# Tuning a nanobody against a ribonuclease P protein

The target is the ribonuclease P protein component of Nitrosospira multiformis.

Target sequence: MLQVFAKPNGLLHSRLGLIVAGKIERLAVNRNRVKRVLREVFRARQEDMAGLDLVMRLRCRASDRSPVQLADEARRLMIRLQQCRE

Starting nanobody, numbered sequentially along the chain: QVQLVESGGSLVQPGGSLRLSCAASGRTSSLLTVGWFRQAPGKEREFVAAIYTLRGKTNYADSAKGRFTLSRDNTKNTVYLQMNSLKPDDTAVYYCAASEYILPLFEETDEFYWGQGTQVTVSS

Here is the predicted structure of the unmutated complex.
Amino acid sequence: MLQVFAKPNGLLHSRLGLIVAGKIERLAVNRNRVKRVLREVFRARQEDMAGLDLVMRLRCRASDRSPVQLADEARRLMIRLQQCRE
Amino acid sequence: QVQLVESGGSLVQPGGSLRLSCAASGRTSSLLTVGWFRQAPGKEREFVAAIYTLRGKTNYADSAKGRFTLSRDNTKNTVYLQMNSLKPDDTAVYYCAASEYILPLFEETDEFYWGQGTQVTVSS
Repeated sequence: MLQVFAKPNGLLHSRLGLIVAGKIERLAVNRNRVKRVLREVFRARQEDMAGLDLVMRLRCRASDRSPVQLADEARRLMIRLQQCRE
Repeated sequence: QVQLVESGGSLVQPGGSLRLSCAASGRTSSLLTVGWFRQAPGKEREFVAAIYTLRGKTNYADSAKGRFTLSRDNTKNTVYLQMNSLKPDDTAVYYCAASEYILPLFEETDEFYWGQGTQVTVSS
């Protein structure tokens, strides 16, 4: 459902970019809901991601699914991204 | 602007070993993830192993764990896949793939630089 990728940014903090395309989620209310969920997940682990610019791209429609499912996937991918740095 | 050249593919007997090489040239300092996929005849290309260049962390597909080892020589911009205990099911064209991004999932649908592939055949 979600794609995550990152690059080093040379900074002491992390930054988040979100890609929620209208062809994936047609209604603005649904796009905004997805973005809010993803920002909350990012904020909770932001210190662990210091030095990275992250992009999260929605690959599949998420509007019929629980916000918990989206948050769990995003959290798992951020943890996995941190492990790539170990 | 990055070129990847695989080498080392050959015919081996079951239980044998083989080491594949992926030599990178061009703007290689930008590469953050390098790895291997393979494609058997009539099958989709599948992930084998990847290494993250920042600290050398490795990740393996379940089919490769315990038998294959990925390593890197930064002085030669080369990644090696040591394959042990080879089985006929390992027969495939092996492709080197590299990305300028850190990719927590190393998936065929990601944007990669690709090598042309090297054939590995495991047969009695």

All structures and binding effects here are computed, not measured.

## 1. Y52L, I102L and D110I

The starting design is our reference. Its Tyr52, in CDR2, rests on target Cys84. In CDR3, Ile102 packs against target Ala6, Leu81 and Cys84 and shares a backbone hydrogen bond with Ala6, while Asp110 has no steady partner. Do these mutations favour or disfavour binding?

They are predicted to disfavour it. Leu52 still meets Cys84 and Ile110 reaches target Gln3, but Leu102 keeps only the backbone bond. Moving the side chain's branch point may spoil the fit.

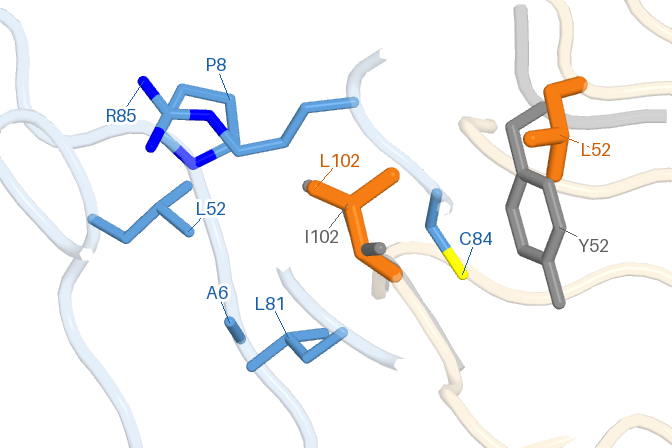
I102L and Y52L near target Ala6, Leu81 and Cys84, with old side chains grey, new ones orange and target residues blue. These views use one predicted model apiece and draw its polar contacts as dashes; only those that persist from model to model count as bonds in the text.

## 2. R55S, Y101F and L105D

Arg55 in CDR2 grazes target Arg85 and Glu86. In CDR3, Tyr101 lies against target Phe5 and Lys7, and Leu105 against Leu77 and Arg80. Is affinity enhanced over the reference?

No, predicted affinity is comparable, so the reference stays. Phe101 keeps both contacts, suggesting the hydroxyl is dispensable. Ser55 hydrogen-bonds to the target's Cys84 backbone and Asp105 forms a salt bridge with Arg80, but binder Pro104 loses its backbone bond to that arginine. Gains and losses may cancel.

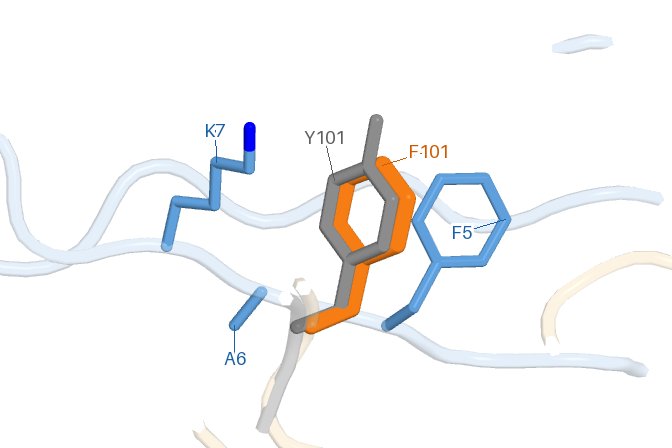
Y101F beside target Phe5, Ala6 and Lys7.

## 3. L54F, K57G and Y101M

In CDR2, Leu54 brushes target Pro8, and Lys57 leans on target Cys84 and Glu86. Tyr101 covers target Phe5 and Lys7. Does affinity remain intact?

No, predicted affinity drops sharply. Phe54 gains packing on Pro8 and Met101 keeps the tyrosine's partners, but Gly57 hardly reaches the target. Losing the lysine, the flat aromatic ring or both could be responsible.

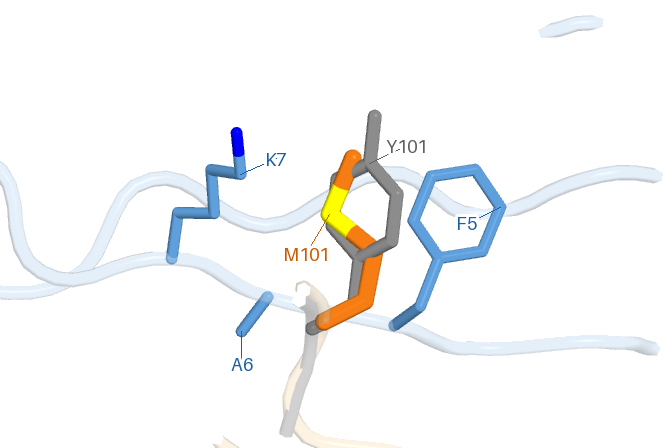
Y101M beside target Phe5, Ala6 and Lys7.

## 4. Y52L, I102D and E107R

Tyr52 and Ile102 share target Cys84, and Ile102 also touches Ala6 and Leu81. Glu107 in CDR3 skims target Arg59. Is binding helped or hindered?

It is strongly hindered in the prediction, and no reliable complex emerges. Aspartate would bring a charge into a nonpolar patch, and Arg107 could repel Arg59.

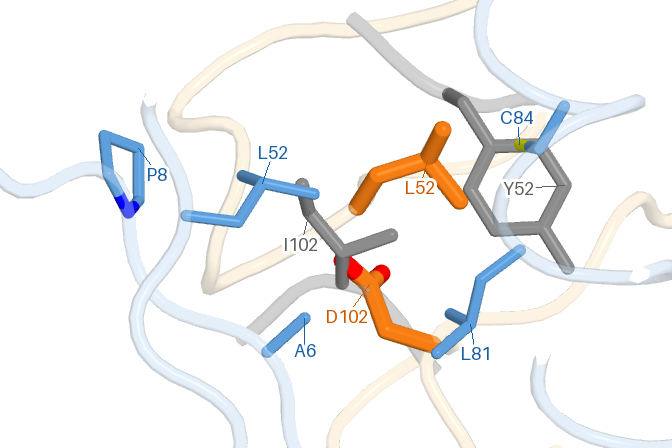
I102D and Y52L with target Ala6, Leu81 and Cys84.

## 5. L103G

Leu103, in CDR3, packs against target Phe5. Does the glycine variant bind more tightly than the reference?

No, it is predicted to bind far more weakly, with no dependable binding mode. This mutation stands alone, so position 103 itself matters. Glycine removes a hydrophobic side chain and probably loosens the loop between Ile102 and Pro104.

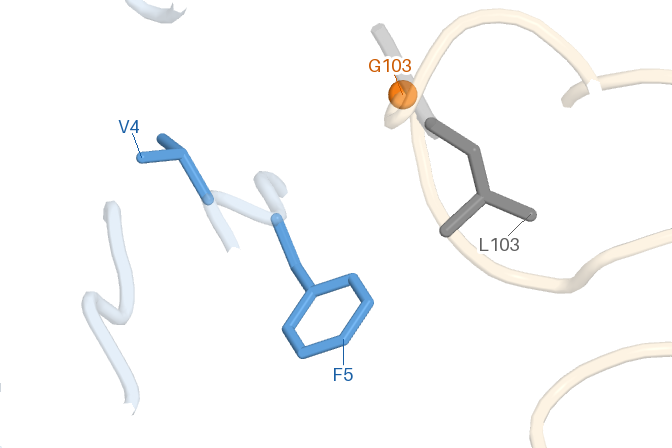
L103G next to target Val4 and Phe5.

## 6. I102W, P104N and L105Y

Ile102 contacts target Ala6, Leu81 and Cys84. Pro104 sits against target Val4, Arg80 and Leu81, and Leu105 against Leu77 and Arg80. Does affinity survive these mutations?

No, computed affinity falls steeply and the binder's placement becomes uncertain. Two bulky rings may crowd the site, while asparagine lacks proline's rigidity and nonpolar surface.

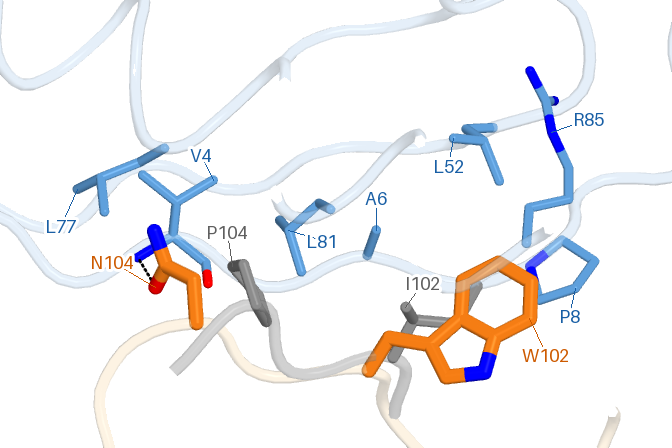
I102W and P104N with target Val4, Ala6, Leu77 and Leu81.

## 7. L32E, L105N and T109D

Leu32 in CDR1 touches target Lys7 and Pro8, and Leu105 touches Leu77 and Arg80. Thr109 in CDR3 has no lasting contact. Does this set favour or disfavour binding?

It favours predicted binding, and all three mutations enter the reference. Glu32 keeps only Pro8, Asn105 lets go of the target, and Asp109 just grazes target Gln3, which explains little. Elsewhere, binder Leu54 settles on target Arg85, while binder Lys57 gains a salt bridge to Glu86 and a hydrogen bond to the Gln83 backbone. Added negative charge may also suit this basic target.

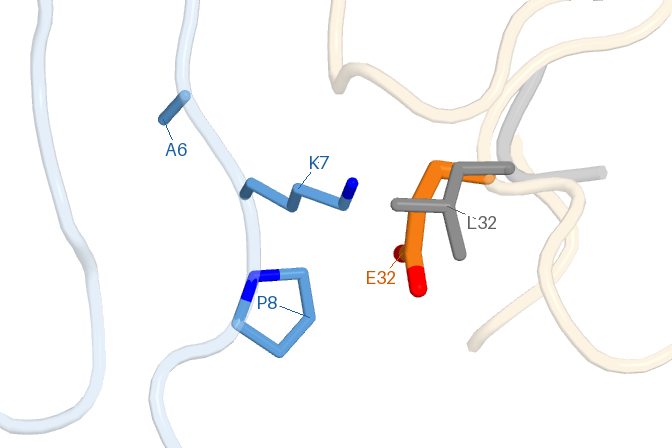
L32E near target Ala6, Lys7 and Pro8.

## 8. Y52Q, L54S and Y101N

Tyr52 packs on target Cys84, Leu54 on Arg85, and Tyr101 on Phe5 and Lys7. Does the variant improve on the reference's affinity?

No, predicted affinity is greatly diminished, and the model cannot place the binder with confidence. Three packing side chains become smaller and more polar, probably sacrificing too much nonpolar contact.

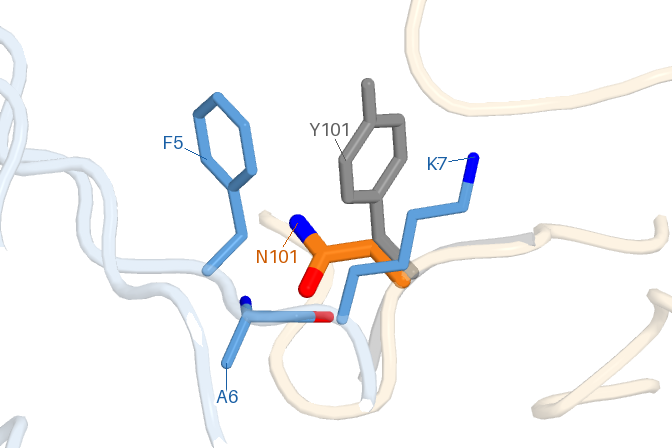
Y101N laid onto the earlier design's pose, beside target Phe5, Ala6 and Lys7.

## 9. Y52M, R55Y and I102K

Tyr52 meets target Cys84, Arg55 now rests on target Glu86, and Ile102 packs against Leu81, Cys84 and Arg85. Is affinity preserved?

No, a large drop is predicted, with no trustworthy pose. One likely problem is Lys102, which would put a positive charge against nonpolar residues and near Arg85.

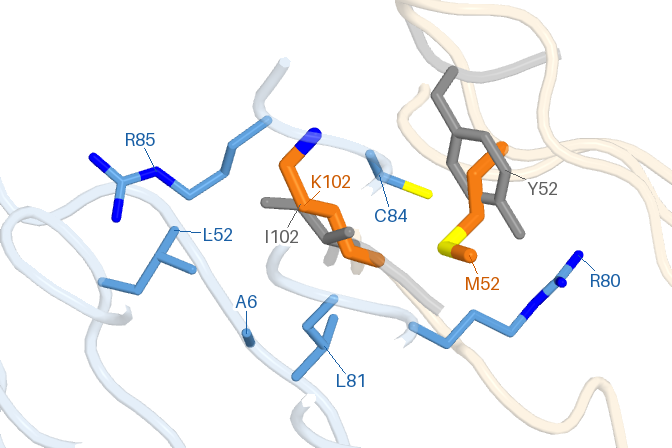
I102K and Y52M with target Leu81, Cys84 and Arg85.

## 10. E32G, Y52N and E100D

Glu32 touches target Pro8 and Tyr52 touches Cys84. Glu100, in CDR3, forms a salt bridge with target Lys7. Do the mutations work for or against binding?

They work heavily against it in the prediction, leaving no convincing complex. Each shortens a contacting side chain, so several supports may vanish together.

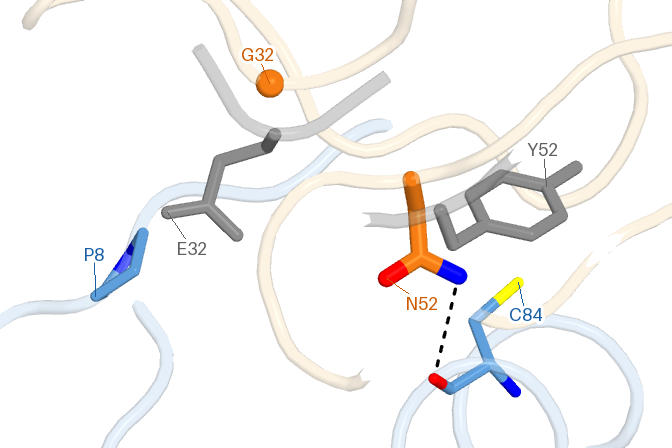
Y52N and E32G with target Pro8 and Cys84.

## 11. R55Y, E100Q and I102L

Arg55 lies on target Glu86, Glu100 pairs with Lys7, and Ile102 fits against Leu81, Cys84 and Arg85. Is affinity higher than the reference's?

No, it is predicted to be much lower. Tyr55 moves to Arg85, and neutral Gln100 scarcely touches Lys7. Leu102 keeps the backbone bond to target Ala6 but packs only on that residue. Binder Lys57 also loses its bridge to Glu86. A new bridge from binder Glu111 to target Arg57 apparently cannot compensate.

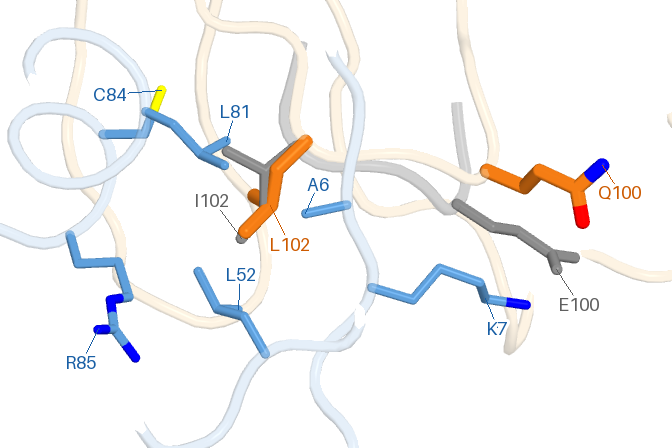
I102L and E100Q with target Ala6, Lys7, Leu81, Cys84 and Arg85.

## 12. Y52F, P104D and D110T

Tyr52 contacts target Cys84, Pro104 nestles against Val4, Arg80 and Leu81, and Asp110 brushes Gln3. Does affinity hold?

No, predicted affinity drops. Phe52 retains Cys84 and Thr110 has no steady partner. Asp104 touches only Arg80, without forming a salt bridge, so lost hydrophobic packing on Val4 and Leu81 is a plausible cause.

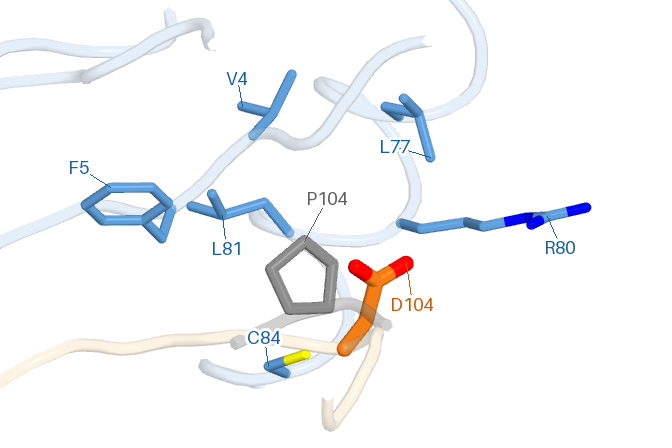
P104D with target Val4, Arg80 and Leu81.

## 13. L54I, P104S and D110E

Leu54 rests on target Arg85, Pro104 on Val4, Arg80 and Leu81, and Asp110 lightly on Gln3. Is binding favoured or disfavoured?

It is predicted to be strongly disfavoured. Ile54 barely reaches Arg85, Glu110 only grazes target Arg57, and binder Lys57 loses its salt bridge. Ser104 hydrogen-bonds with the Val4 backbone and with Arg80, and touches Leu77 and Leu81. Those bonds may be a poor trade for proline's rigid ring.

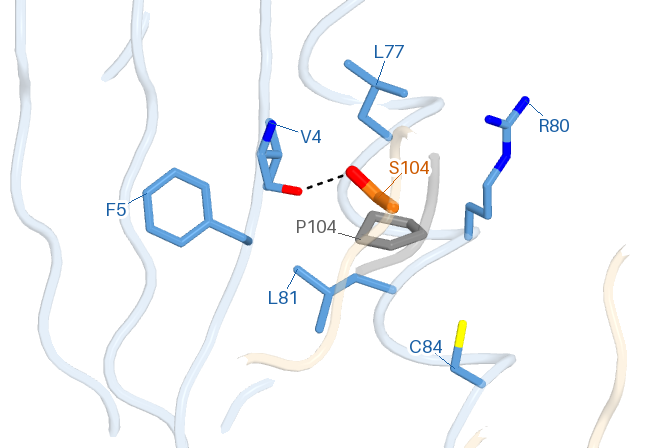
P104S with target Val4, Leu77, Arg80 and Leu81.

## 14. E100D, I102L and D109S

Glu100 bridges to target Lys7, Ile102 packs on Leu81, Cys84 and Arg85, and Asp109 skims Gln3. Does this variant gain affinity over the reference?

No, its computed affinity is diminished. Asp100 keeps the charge but loses the bridge, probably because it is too short. Leu102 packs on target Ala6, Leu52 and Leu81, again leaving Cys84. Ser109 still only skims Gln3.

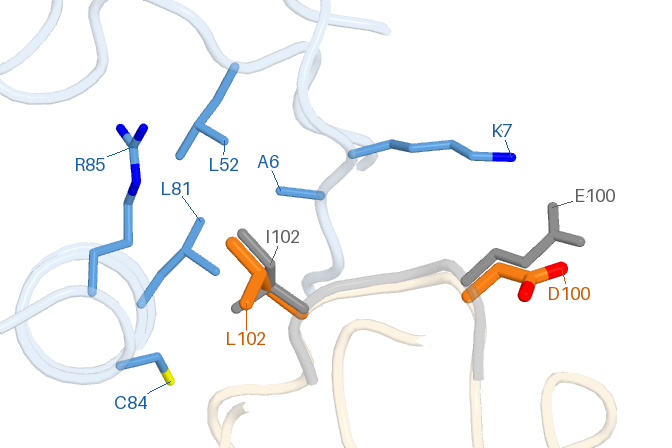
I102L and E100D with target Ala6, Lys7, Leu52, Leu81 and Cys84.

## 15. R55S

Arg55 lies against target Glu86. Does serine in its place leave affinity intact?

No, predicted affinity falls. As in step 2, Ser55 bonds to the target's Cys84 backbone and touches Arg85. However, binder Leu54 and Ile102 lose Arg85, and binder Lys57 loses its bridge to Glu86. Arginine seems to support this reference's contacts at the target's C-terminal end; the neutral result in step 2 involved another reference and two other mutations.

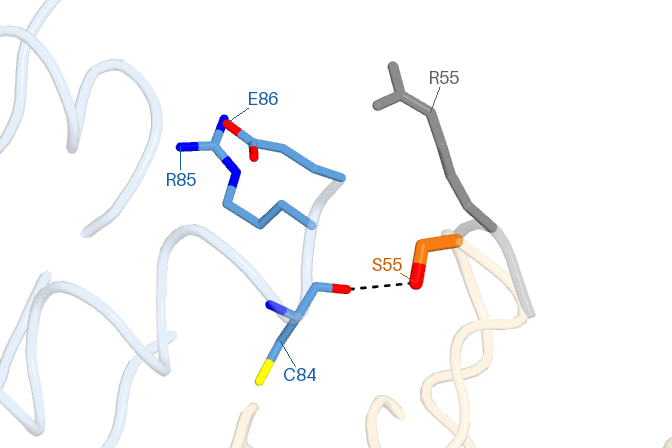
R55S beside target Cys84, Arg85 and Glu86.

## 16. L54E, N105E and E107T

Leu54 packs on target Arg85, while Asn105 and Glu107 have no steady contacts. Do these mutations help or harm binding?

They are predicted to help, and the variant becomes the reference. Glu54 forms a salt bridge with Arg85. Glu105 bridges to target Arg76 and Arg80 and packs on Leu77, while Thr107 grazes Gln3 and Arg59. Pairing acids with the helix's arginines probably drives the gain, though no mutation is isolated.

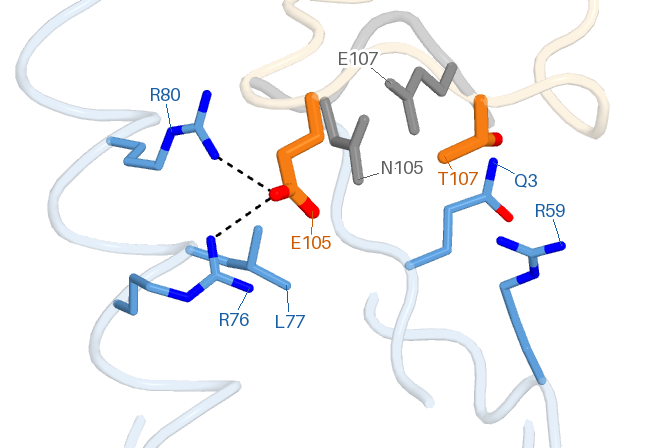
N105E and E107T with target Gln3, Arg59, Arg76, Leu77 and Arg80.

## 17. D110F

Asp110 now hydrogen-bonds to target Gln3. Does phenylalanine here enhance affinity over the reference?

Yes, predicted affinity is enhanced, and Phe110 is carried forward. Its ring packs on target Phe5. Binder Thr107 and Asp109 take over hydrogen bonding to Gln3, and Glu111 bridges to target Arg57. This single mutation likely succeeds by adding aromatic contact while its neighbours satisfy the polar partner.

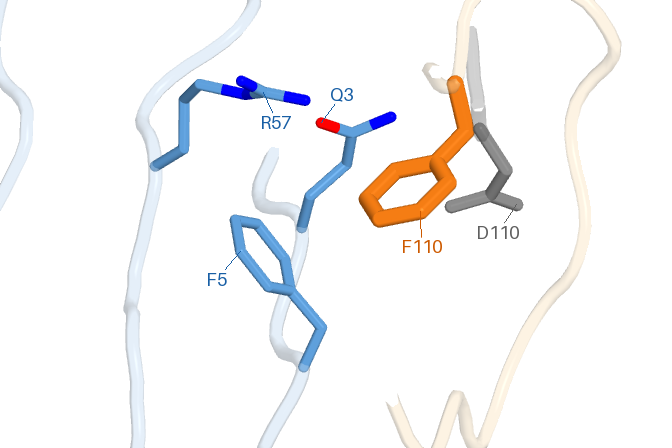
D110F with target Gln3, Phe5 and Arg57.

## 18. Y52K, E100N and F110N

Tyr52 touches target Cys84, Glu100 pairs with Lys7, and Phe110 lies on Phe5. Is affinity maintained?

No, it drops sharply in the prediction. Lys52 still reaches Cys84, but Asn100 barely meets Lys7, and Asn110 trades Phe5 for a hydrogen bond to target Gln3. Binder Glu54 also loses its bridge to Arg85. Losing two salt bridges and the ring contact probably accounts for the fall.

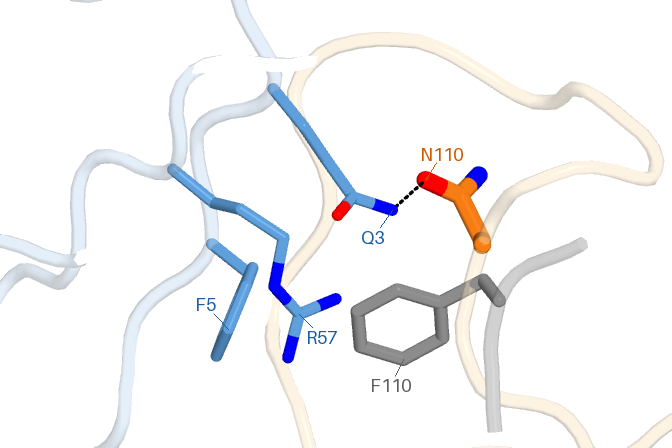
F110N with target Gln3, Phe5 and Arg57.

## 19. Y52D, T107N and D109Y

Tyr52 rests on target Cys84. Thr107 and Asp109 hydrogen-bond to target Gln3, and Asp109 also bridges to Arg59. Do these mutations favour or disfavour binding?

They greatly disfavour predicted binding, and no credible pose remains. Tyr109 cannot form the salt bridge, and Asp52 replaces a packing ring with a small charged group; either could be costly.

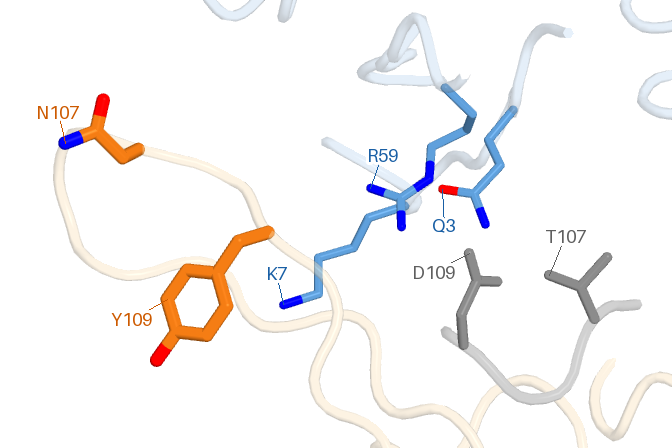
D109Y and T107N laid onto the earlier design's pose, near target Gln3, Lys7 and Arg59.

## What this target asks of a binder

The best design comes from step 17 and carries L32E, L54E, L105E, E107T, T109D and D110F. It is predicted to bind far better than the start, with a confidently modelled interface.

Final sequence: QVQLVESGGSLVQPGGSLRLSCAASGRTSSLETVGWFRQAPGKEREFVAAIYTERGKTNYADSAKGRFTLSRDNTKNTVYLQMNSLKPDDTAVYYCAASEYILPEFTEDFEFYWGQGTQVTVSS

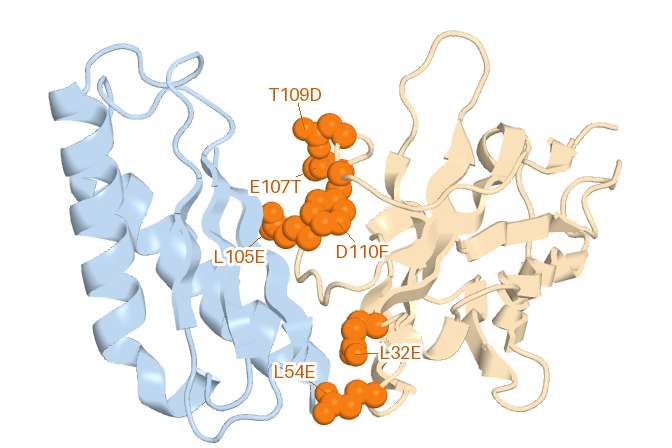
The final complex, with the target pale blue, the binder pale orange and side chains that differ from the start as orange spheres.

The predictions favour a hydrophobic CDR3 centre. Ile102 bonds to the target's Ala6 backbone and packs on Leu81 and Cys84, Pro104 fits against Val4 and Leu81, and aromatic rings at 101 and 110 cover Phe5. Leu103 is worth keeping, although it is not among the final contacts.

Around that centre, they favour acids that reach the target's positive charges: Glu54 to Arg85, Glu100 to Lys7, Glu105 to Arg76 and Arg80, Asp109 to Arg59, and Glu111 to Arg57. Thr107 and Asp109 supply hydrogen bonds to target Gln3. In CDR2, Tyr52 and Lys57 rest on target Cys84, and Arg55 on Glu86.

The predictions argue against glycine at 103, serine at 55, polar residues at 104, and shortening or neutralising Glu100. Every variant replacing Tyr52 or Ile102 also fares worse, even with similar side chains, though always alongside other mutations.